Substitutions in a minibinder against an Skp family chaperone

The target was the Skp family chaperone for outer membrane proteins from Negativicoccus succinicivorans.

Target sequence: MFKTSMMTAVLAAGTVLSACAAGTGVLNVDMALQASPKYQPMVQQMQKVEQQYAPQLKAMEADLNQMKTQQEQQQAMQGKYKALIQSYMQDREKATAALQKDLNKATQEVLRDQKLDIILAQPVQIAAKAKDEKVVDVTPEVAAKLKK

Starting binder, the first template: QEFSLKTLKRLMELSKDDPELKEYFARRFLEQYARERGGVERSLFFFFFSRREIFELAAAFIERFEEEEQ

Co-folded model of the target and the binder:
Amino acid sequence: MFKTSMMTAVLAAGTVLSACAAGTGVLNVDMALQASPKYQPMVQQMQKVEQQYAPQLKAMEADLNQMKTQQEQQQAMQGKYKALIQSYMQDREKATAALQKDLNKATQEVLRDQKLDIILAQPVQIAAKAKDEKVVDVTPEVAAKLKK
Amino acid sequence: QEFSLKTLKRLMELSKDDPELKEYFARRFLEQYARERGGVERSLFFFFFSRREIFELAAAFIERFEEEEQ
């Protein structure tokens, strides 16, 4: 069971790190992604999705905030607003899917190439590590793979 | 205008039986927490985490938020 999870310091702060003495990579995801030729088109598509949904999501949130009971809020979220939320989340996923796939592939390759047990996404706060533990900044390697 | 972090936490809890709704409010909580506490304009950062990873991050940041409120 290998993980290239981008979970941050929460996972790294756990005592589970004591089992992974071989090496840890840290990755600045935003910086690595900017190396991809897909990055700017993805940003533009995400902005379009946010603009497209913003009025309806704002109206939904205002409506939910004015409701007097949790039952009303739950019924509205699962009823009249469910399709809106579902459509918004699907369009966000579609906009980022190709780059998510590329990032996952690139991080898996770097994990293997550098013989690391885990790569942590920044921001990262490592609460503790063994004195001989190596922490490697893998941002340049991941960025290089995302270029092509 | 915007929900408070406390309201987003509550709406996420109300959505516990609907993973898609829970994900929406968890992402909203994380994005707003990062903006308010970190000064980070990194809303795109959270887009690259799976639903499961978002739930794990949200749980951890809710814990920190509750400590700050104490």

All structures and effects on binding were computed rather than measured, reflecting how a prediction model judged each interface.

1. D18W/R27D replaced an aspartate salt-bridged to target K82 and an arginine near the like-charged target R92. The predicted hold on the target was much looser. W18 packed against target Q78 and D27 paired with R92, but the binder shifted and its E20 also lost a bridge to K82. The new charge pair apparently could not offset these losses.

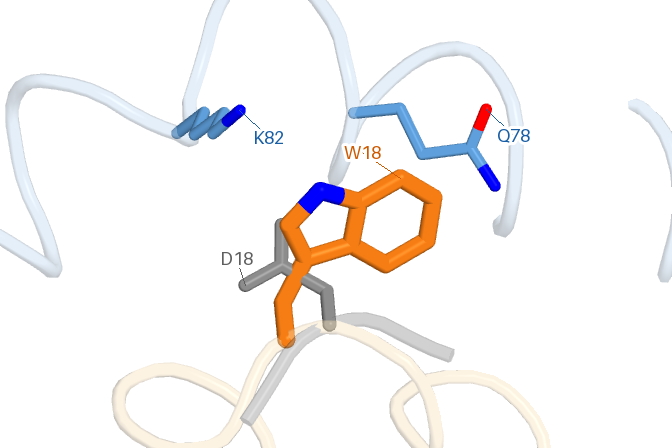
D18W is shown with the old side chain in gray, the new one in orange, and target Q78 and K82 in blue. The close-ups each come from a single predicted structure, whose polar contacts are dashed; the text follows the consensus of the predictions, so the two can differ.

2. E20R reversed the charge of a residue that bridged to target K82 and hydrogen-bonded to target Q86. It seemed to diminish predicted affinity sharply. R20 kept only the packing against Q86, and a positive charge near K82 was probably unfavorable.

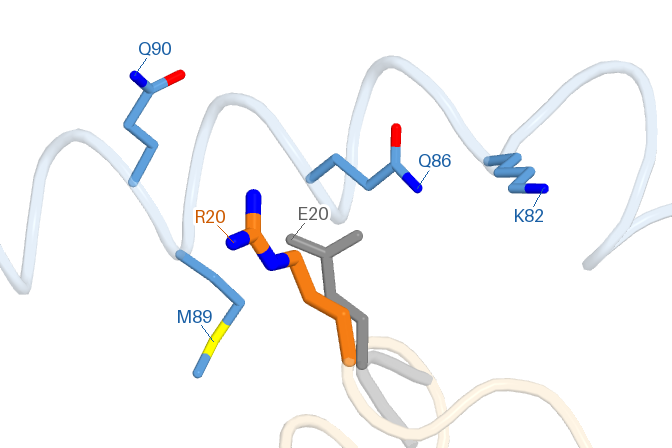
E20R is shown with target K82, Q86, M89 and Q90.

3. F49W enlarged a loop residue resting on target A121. Our model estimated that it diminished binding. W49 lay against target P123 instead, and the binder's F45, F47 and F48 each lost a contact, suggesting that the bulkier ring displaced the loop.

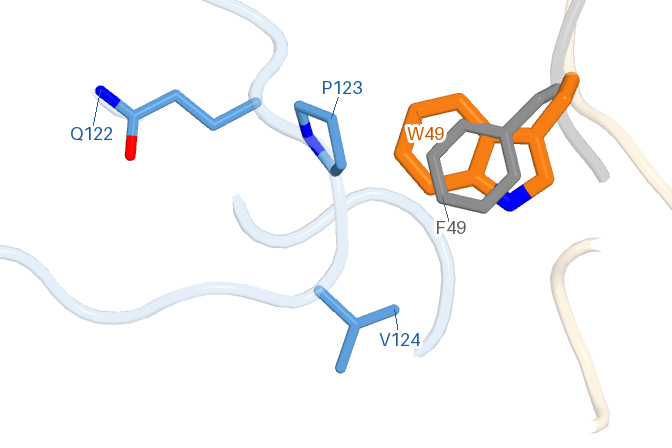
F49W is shown near target Q122, P123 and V124, with the old binder overlaid on the new pose.

4. E20W/F49Y changed the glutamate bonded to target K82 and Q86, and the ring on target A121. The modelled hold was neither tighter nor looser, so the template stayed. W20 lay along target Q86, M89 and Q90, while Y49 remained on A121. The added packing may have compensated for the missing salt bridge.

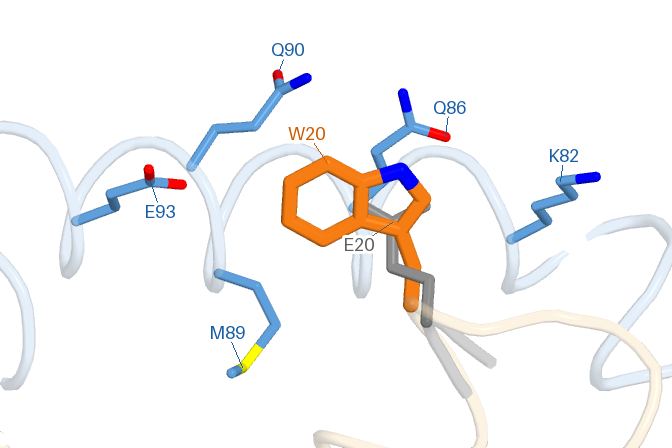
E20W is shown with target K82, Q86, M89, Q90 and E93.

5. F48P removed a ring nestled among target L33, M42, T96, L99, Q100 and L103. Computed affinity fell steeply. P48 made no lasting contact and the binder shifted, probably because proline could not fill this largely hydrophobic site and also constrained the loop.

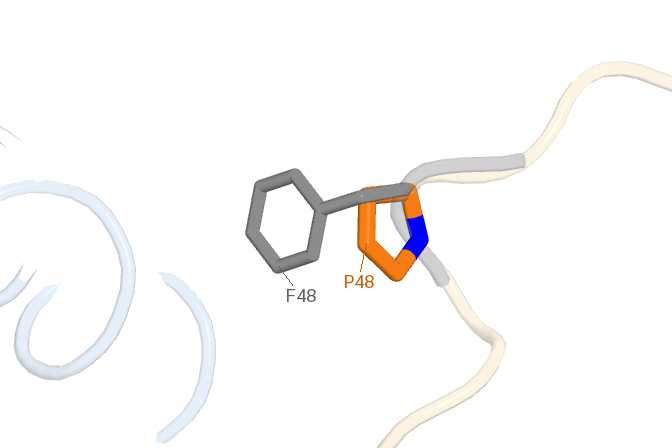
F48P is shown with the old binder overlaid on the new pose and no target residue near enough to draw.

6. F47P/F49L replaced two rings: F47 touched target M46, R92 and T96 and made a backbone hydrogen bond to target Q100, while F49 touched target A121. The model estimated much weaker binding. P47 kept only M46, and L49 merely grazed Q100. Lost aromatic surface and proline's restricted backbone may both have mattered.

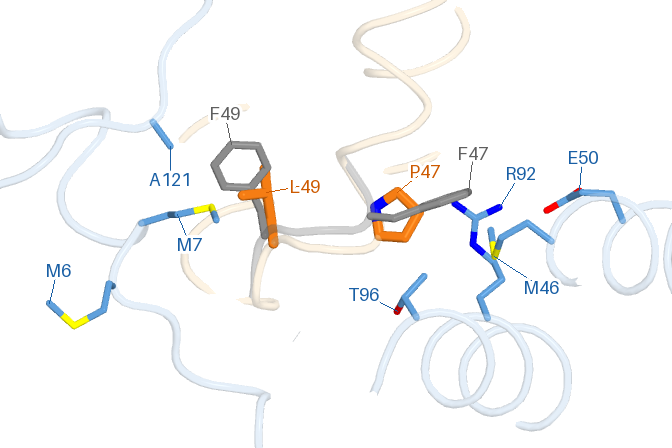
F47P/F49L is shown with target residues including M46, R92, T96 and A121.

7. F3K/E20D replaced a ring lying on target E61, L64 and N65, and shortened the acid paired with target K82. The predicted hold was about the same, and the template was retained. K3 found no stable partner, while D20 kept the hydrogen bond to target Q86 without the bridge. That bridge thus seemed dispensable, pointing to the positive charge as the problem in E20R.

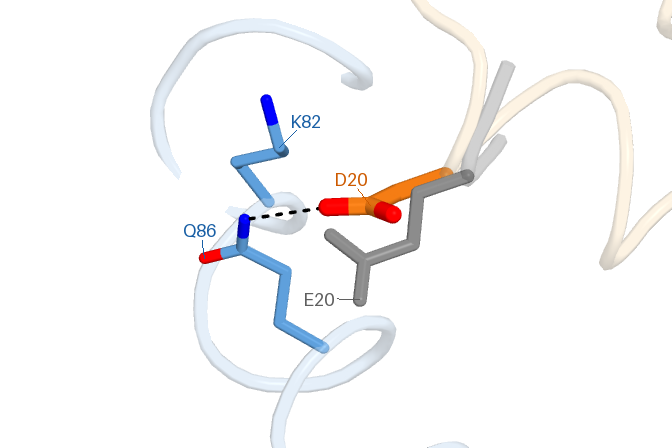
E20D is shown with target K82 and Q86.

8. F3Y/L21A added a hydroxyl to that same ring and trimmed a leucine set among target M77, Q78, K82 and I85. The pair seemed to reduce modelled affinity greatly. Y3 hydrogen-bonded to the backbone of target E61, but A21 scarcely reached I85. Lost hydrophobic packing at binder position 21 was the likelier cause, though neither substitution was tested alone.

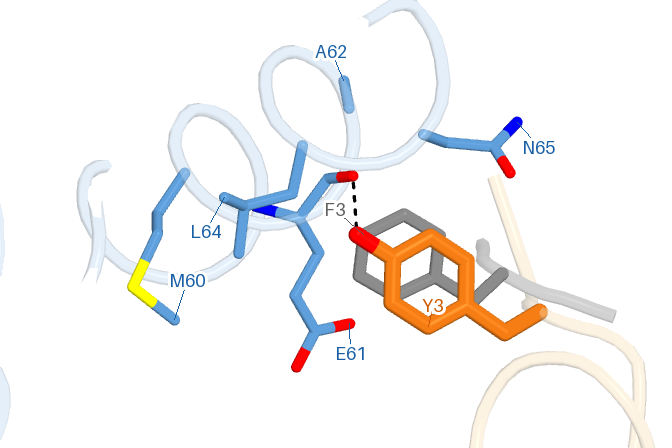
F3Y is shown with target residues including E61, L64 and N65.

9. L21F put a ring in place of that leucine among target M77, Q78, K82 and I85. Our model estimated that it boosted binding, and this variant became the template. The binder repositioned, with F21 against target K82, I85, Q86 and M89. The larger nonpolar surface apparently outweighed the loss of both salt bridges to K82.

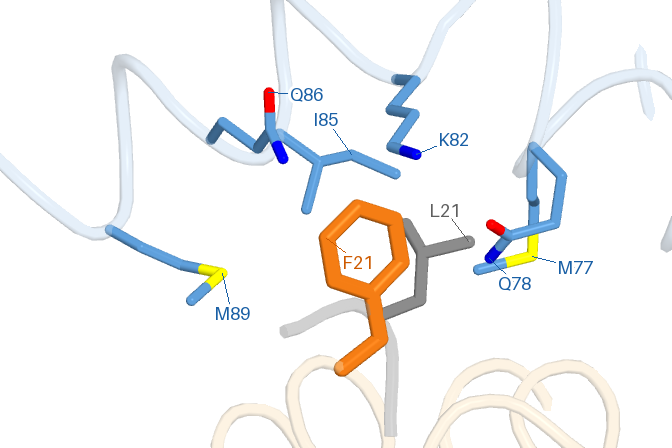
L21F is shown with target M77, Q78, K82, I85, Q86 and M89.

10. Y24F/F49Y changed a tyrosine now lying on target Y88, M89 and R92, with a hydrogen bond to R92, and a ring just brushing target A121. The predicted hold was tighter, and both substitutions entered the template. F24 kept the packing without the hydrogen bond, and Y49 met target P123. The hydroxyl at position 24 seemed unnecessary, but either change could have supplied the gain.

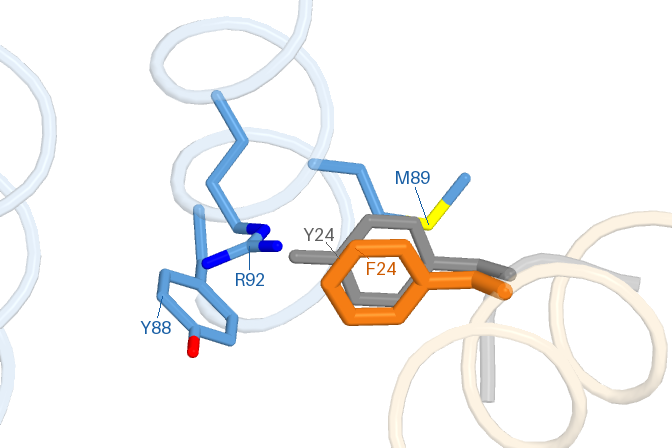
Y24F is shown with target Y88, M89 and R92.

11. R10H replaced an arginine hydrogen-bonded to target Q73. It appeared to lower computed affinity. H10 preserved that bond and touched target Q70, but the binder moved and its E20, R28 and F47 lost contacts. The local contacts did not explain the decline.

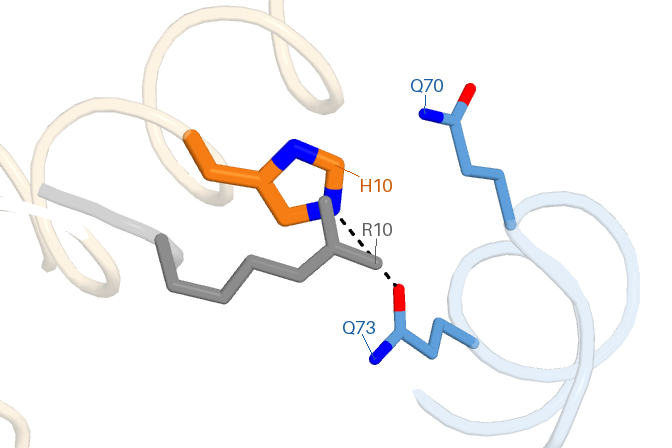
R10H is shown with target Q70 and Q73.

12. E13P/F48M altered a first-helix residue grazing target Q74 and the ring now seated on target V29, L103 and A121. The model estimated a large loss of binding. P13 had no stable contact, and M48 kept V29 and L103 but lost A121. Proline may have distorted the helix, or methionine may have filled the site less well.

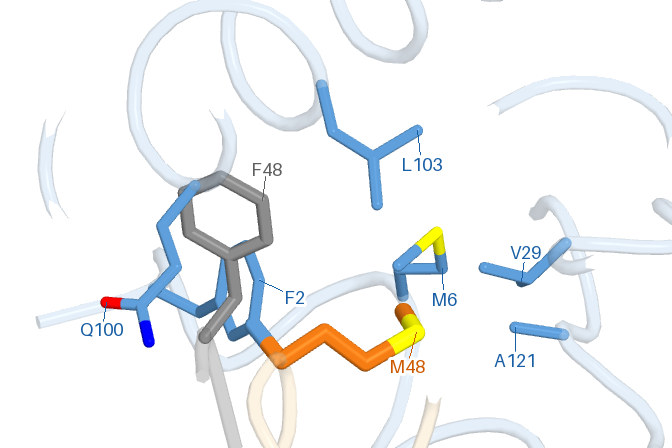
F48M is shown with target residues including V29, L103 and A121, with the old binder overlaid on the new pose.

13. T7V swapped a hydroxyl for a methyl in a first-helix residue hydrogen-bonded to target E61. The expected hold was far looser. V7 only brushed target N65, and the binder's L11 and L14 came off target M77. Since valine and threonine are similar in size, the hydrogen bond probably helped position this helix.

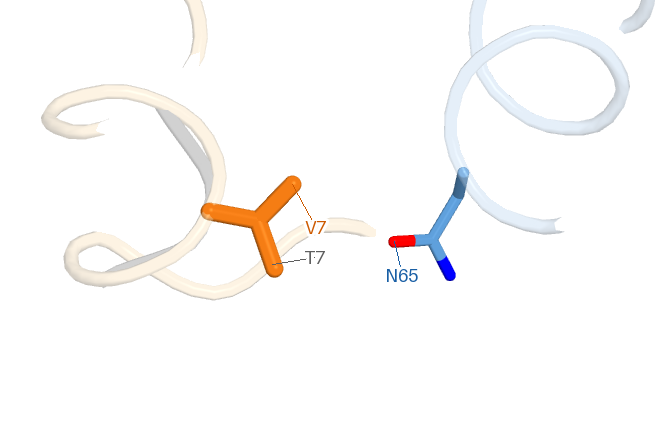
T7V is shown near target N65, with the old binder overlaid on the new pose.

14. E31Y/F45Y replaced a glutamate bridged to target R92 and a loop ring with no regular partner. Predicted affinity dropped sharply. Y45 reached target D30 and P123, but Y31 made no lasting contact and the binder shifted. Loss of the bridge was a plausible cause, although the variant did not isolate it.

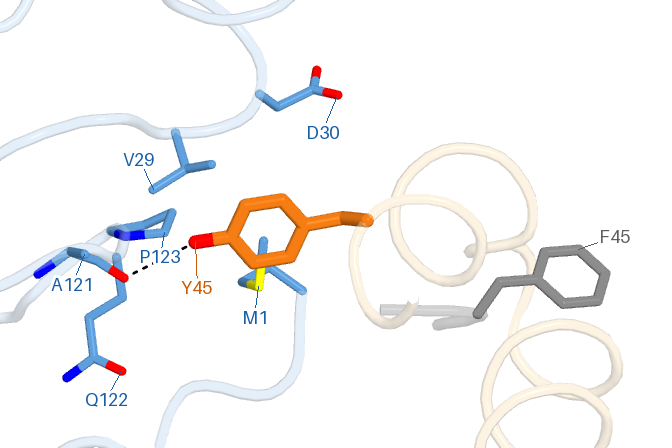
F45Y is shown with target residues including D30 and P123, with the old binder overlaid on the new pose.

15. F46L changed a loop residue that had no persistent contact with the target. Our model estimated that it greatly diminished binding. L46 had none either, yet the binder's F48 left target V29, L103 and A121. F46 may have supported the loop shape that presented F48.

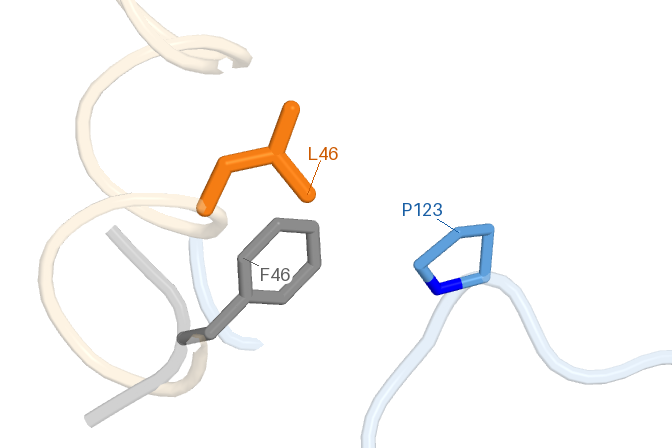
F46L is shown with target P123.

16. E2I/R28Y replaced a glutamate lacking a stable target partner and an arginine that hydrogen-bonded to target Y88 while lying against target R92. The modelled hold was tighter, and the variant became the template. I2 packed among target E50, A54, L57 and Y88, while Y28 hydrogen-bonded to Y88 and lay against both Y88 and R92. Added packing, relief of charge repulsion, or both could explain the gain.

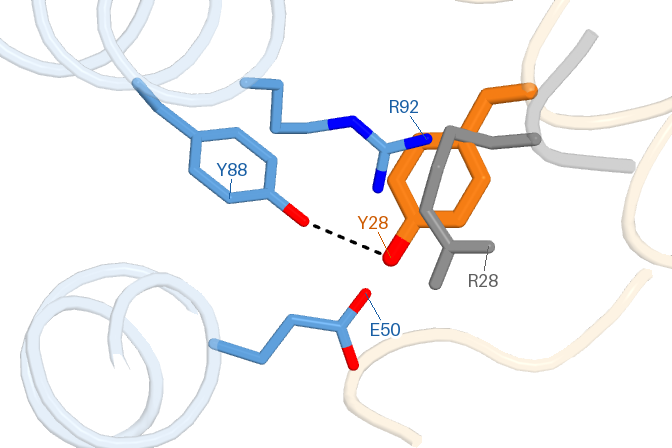
R28Y is shown with target E50, Y88 and R92.

17. F45A removed a ring that now rested on target A121 and Q122. It seemed to leave predicted affinity intact and was not carried forward. A45 touched target V29, and the binder's Y49 gained a hydrogen bond to the A121 backbone, perhaps compensating for the ring.

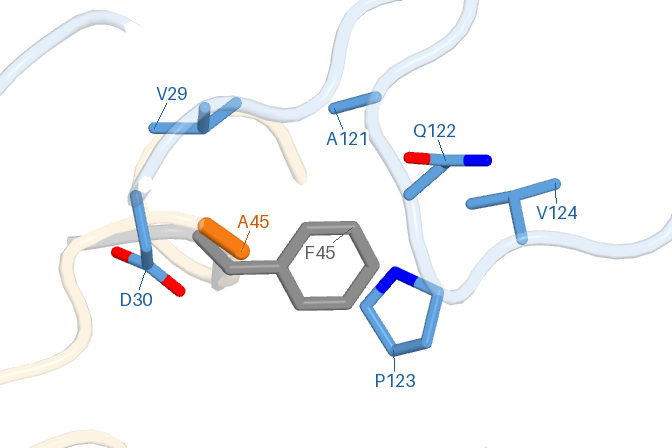
F45A is shown with target residues including V29, A121 and Q122.

The best design was variant 16, which carried E2I/L21F/Y24F/R28Y/F49Y. Its interface was modelled with confidence, and its predicted binding was far better than that of the starting binder.

Final sequence: QIFSLKTLKRLMELSKDDPEFKEFFARYFLEQYARERGGVERSLFFFFYSRREIFELAAAFIERFEEEEQ

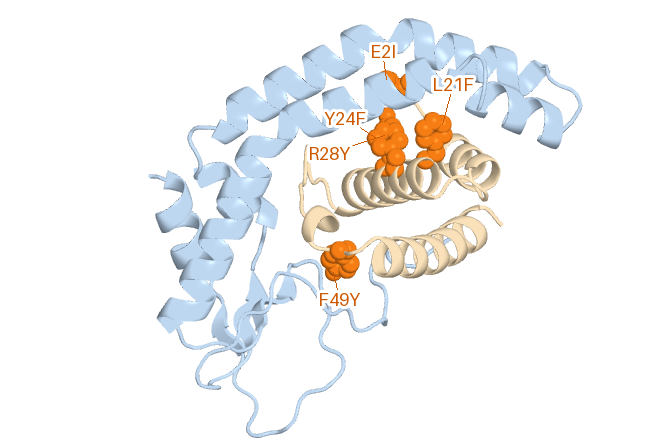
The final complex is shown with the target in pale blue, the binder in pale orange, and side chains that differ from the start as orange spheres.

The predictions favored aromatic side chains at binder positions 21, 24 and 28, along the target helix bearing I85, Y88, M89 and R92, though only L21F was tested alone. They also favored nonpolar packing on either side: binder I2 near target L57, binder L11, L14 and F25 on target M77, binder L44 on target L33 and L99, and binder F48 on target V29, L103 and A121. The preferred polar anchors were binder T7, R10 and E31, paired with target E61, Q73 and R92, respectively. In the binder's loop, phenylalanines at 46 to 48 were best kept, while position 45 tolerated alanine.

Changes to avoid in the binder, by these predictions, were arginine at 20, tryptophan at 49 and loss of the hydroxyl at 7. Variants carrying alanine at 21 or proline at 13, 47 or 48 also fared poorly, although among these only F48P was isolated.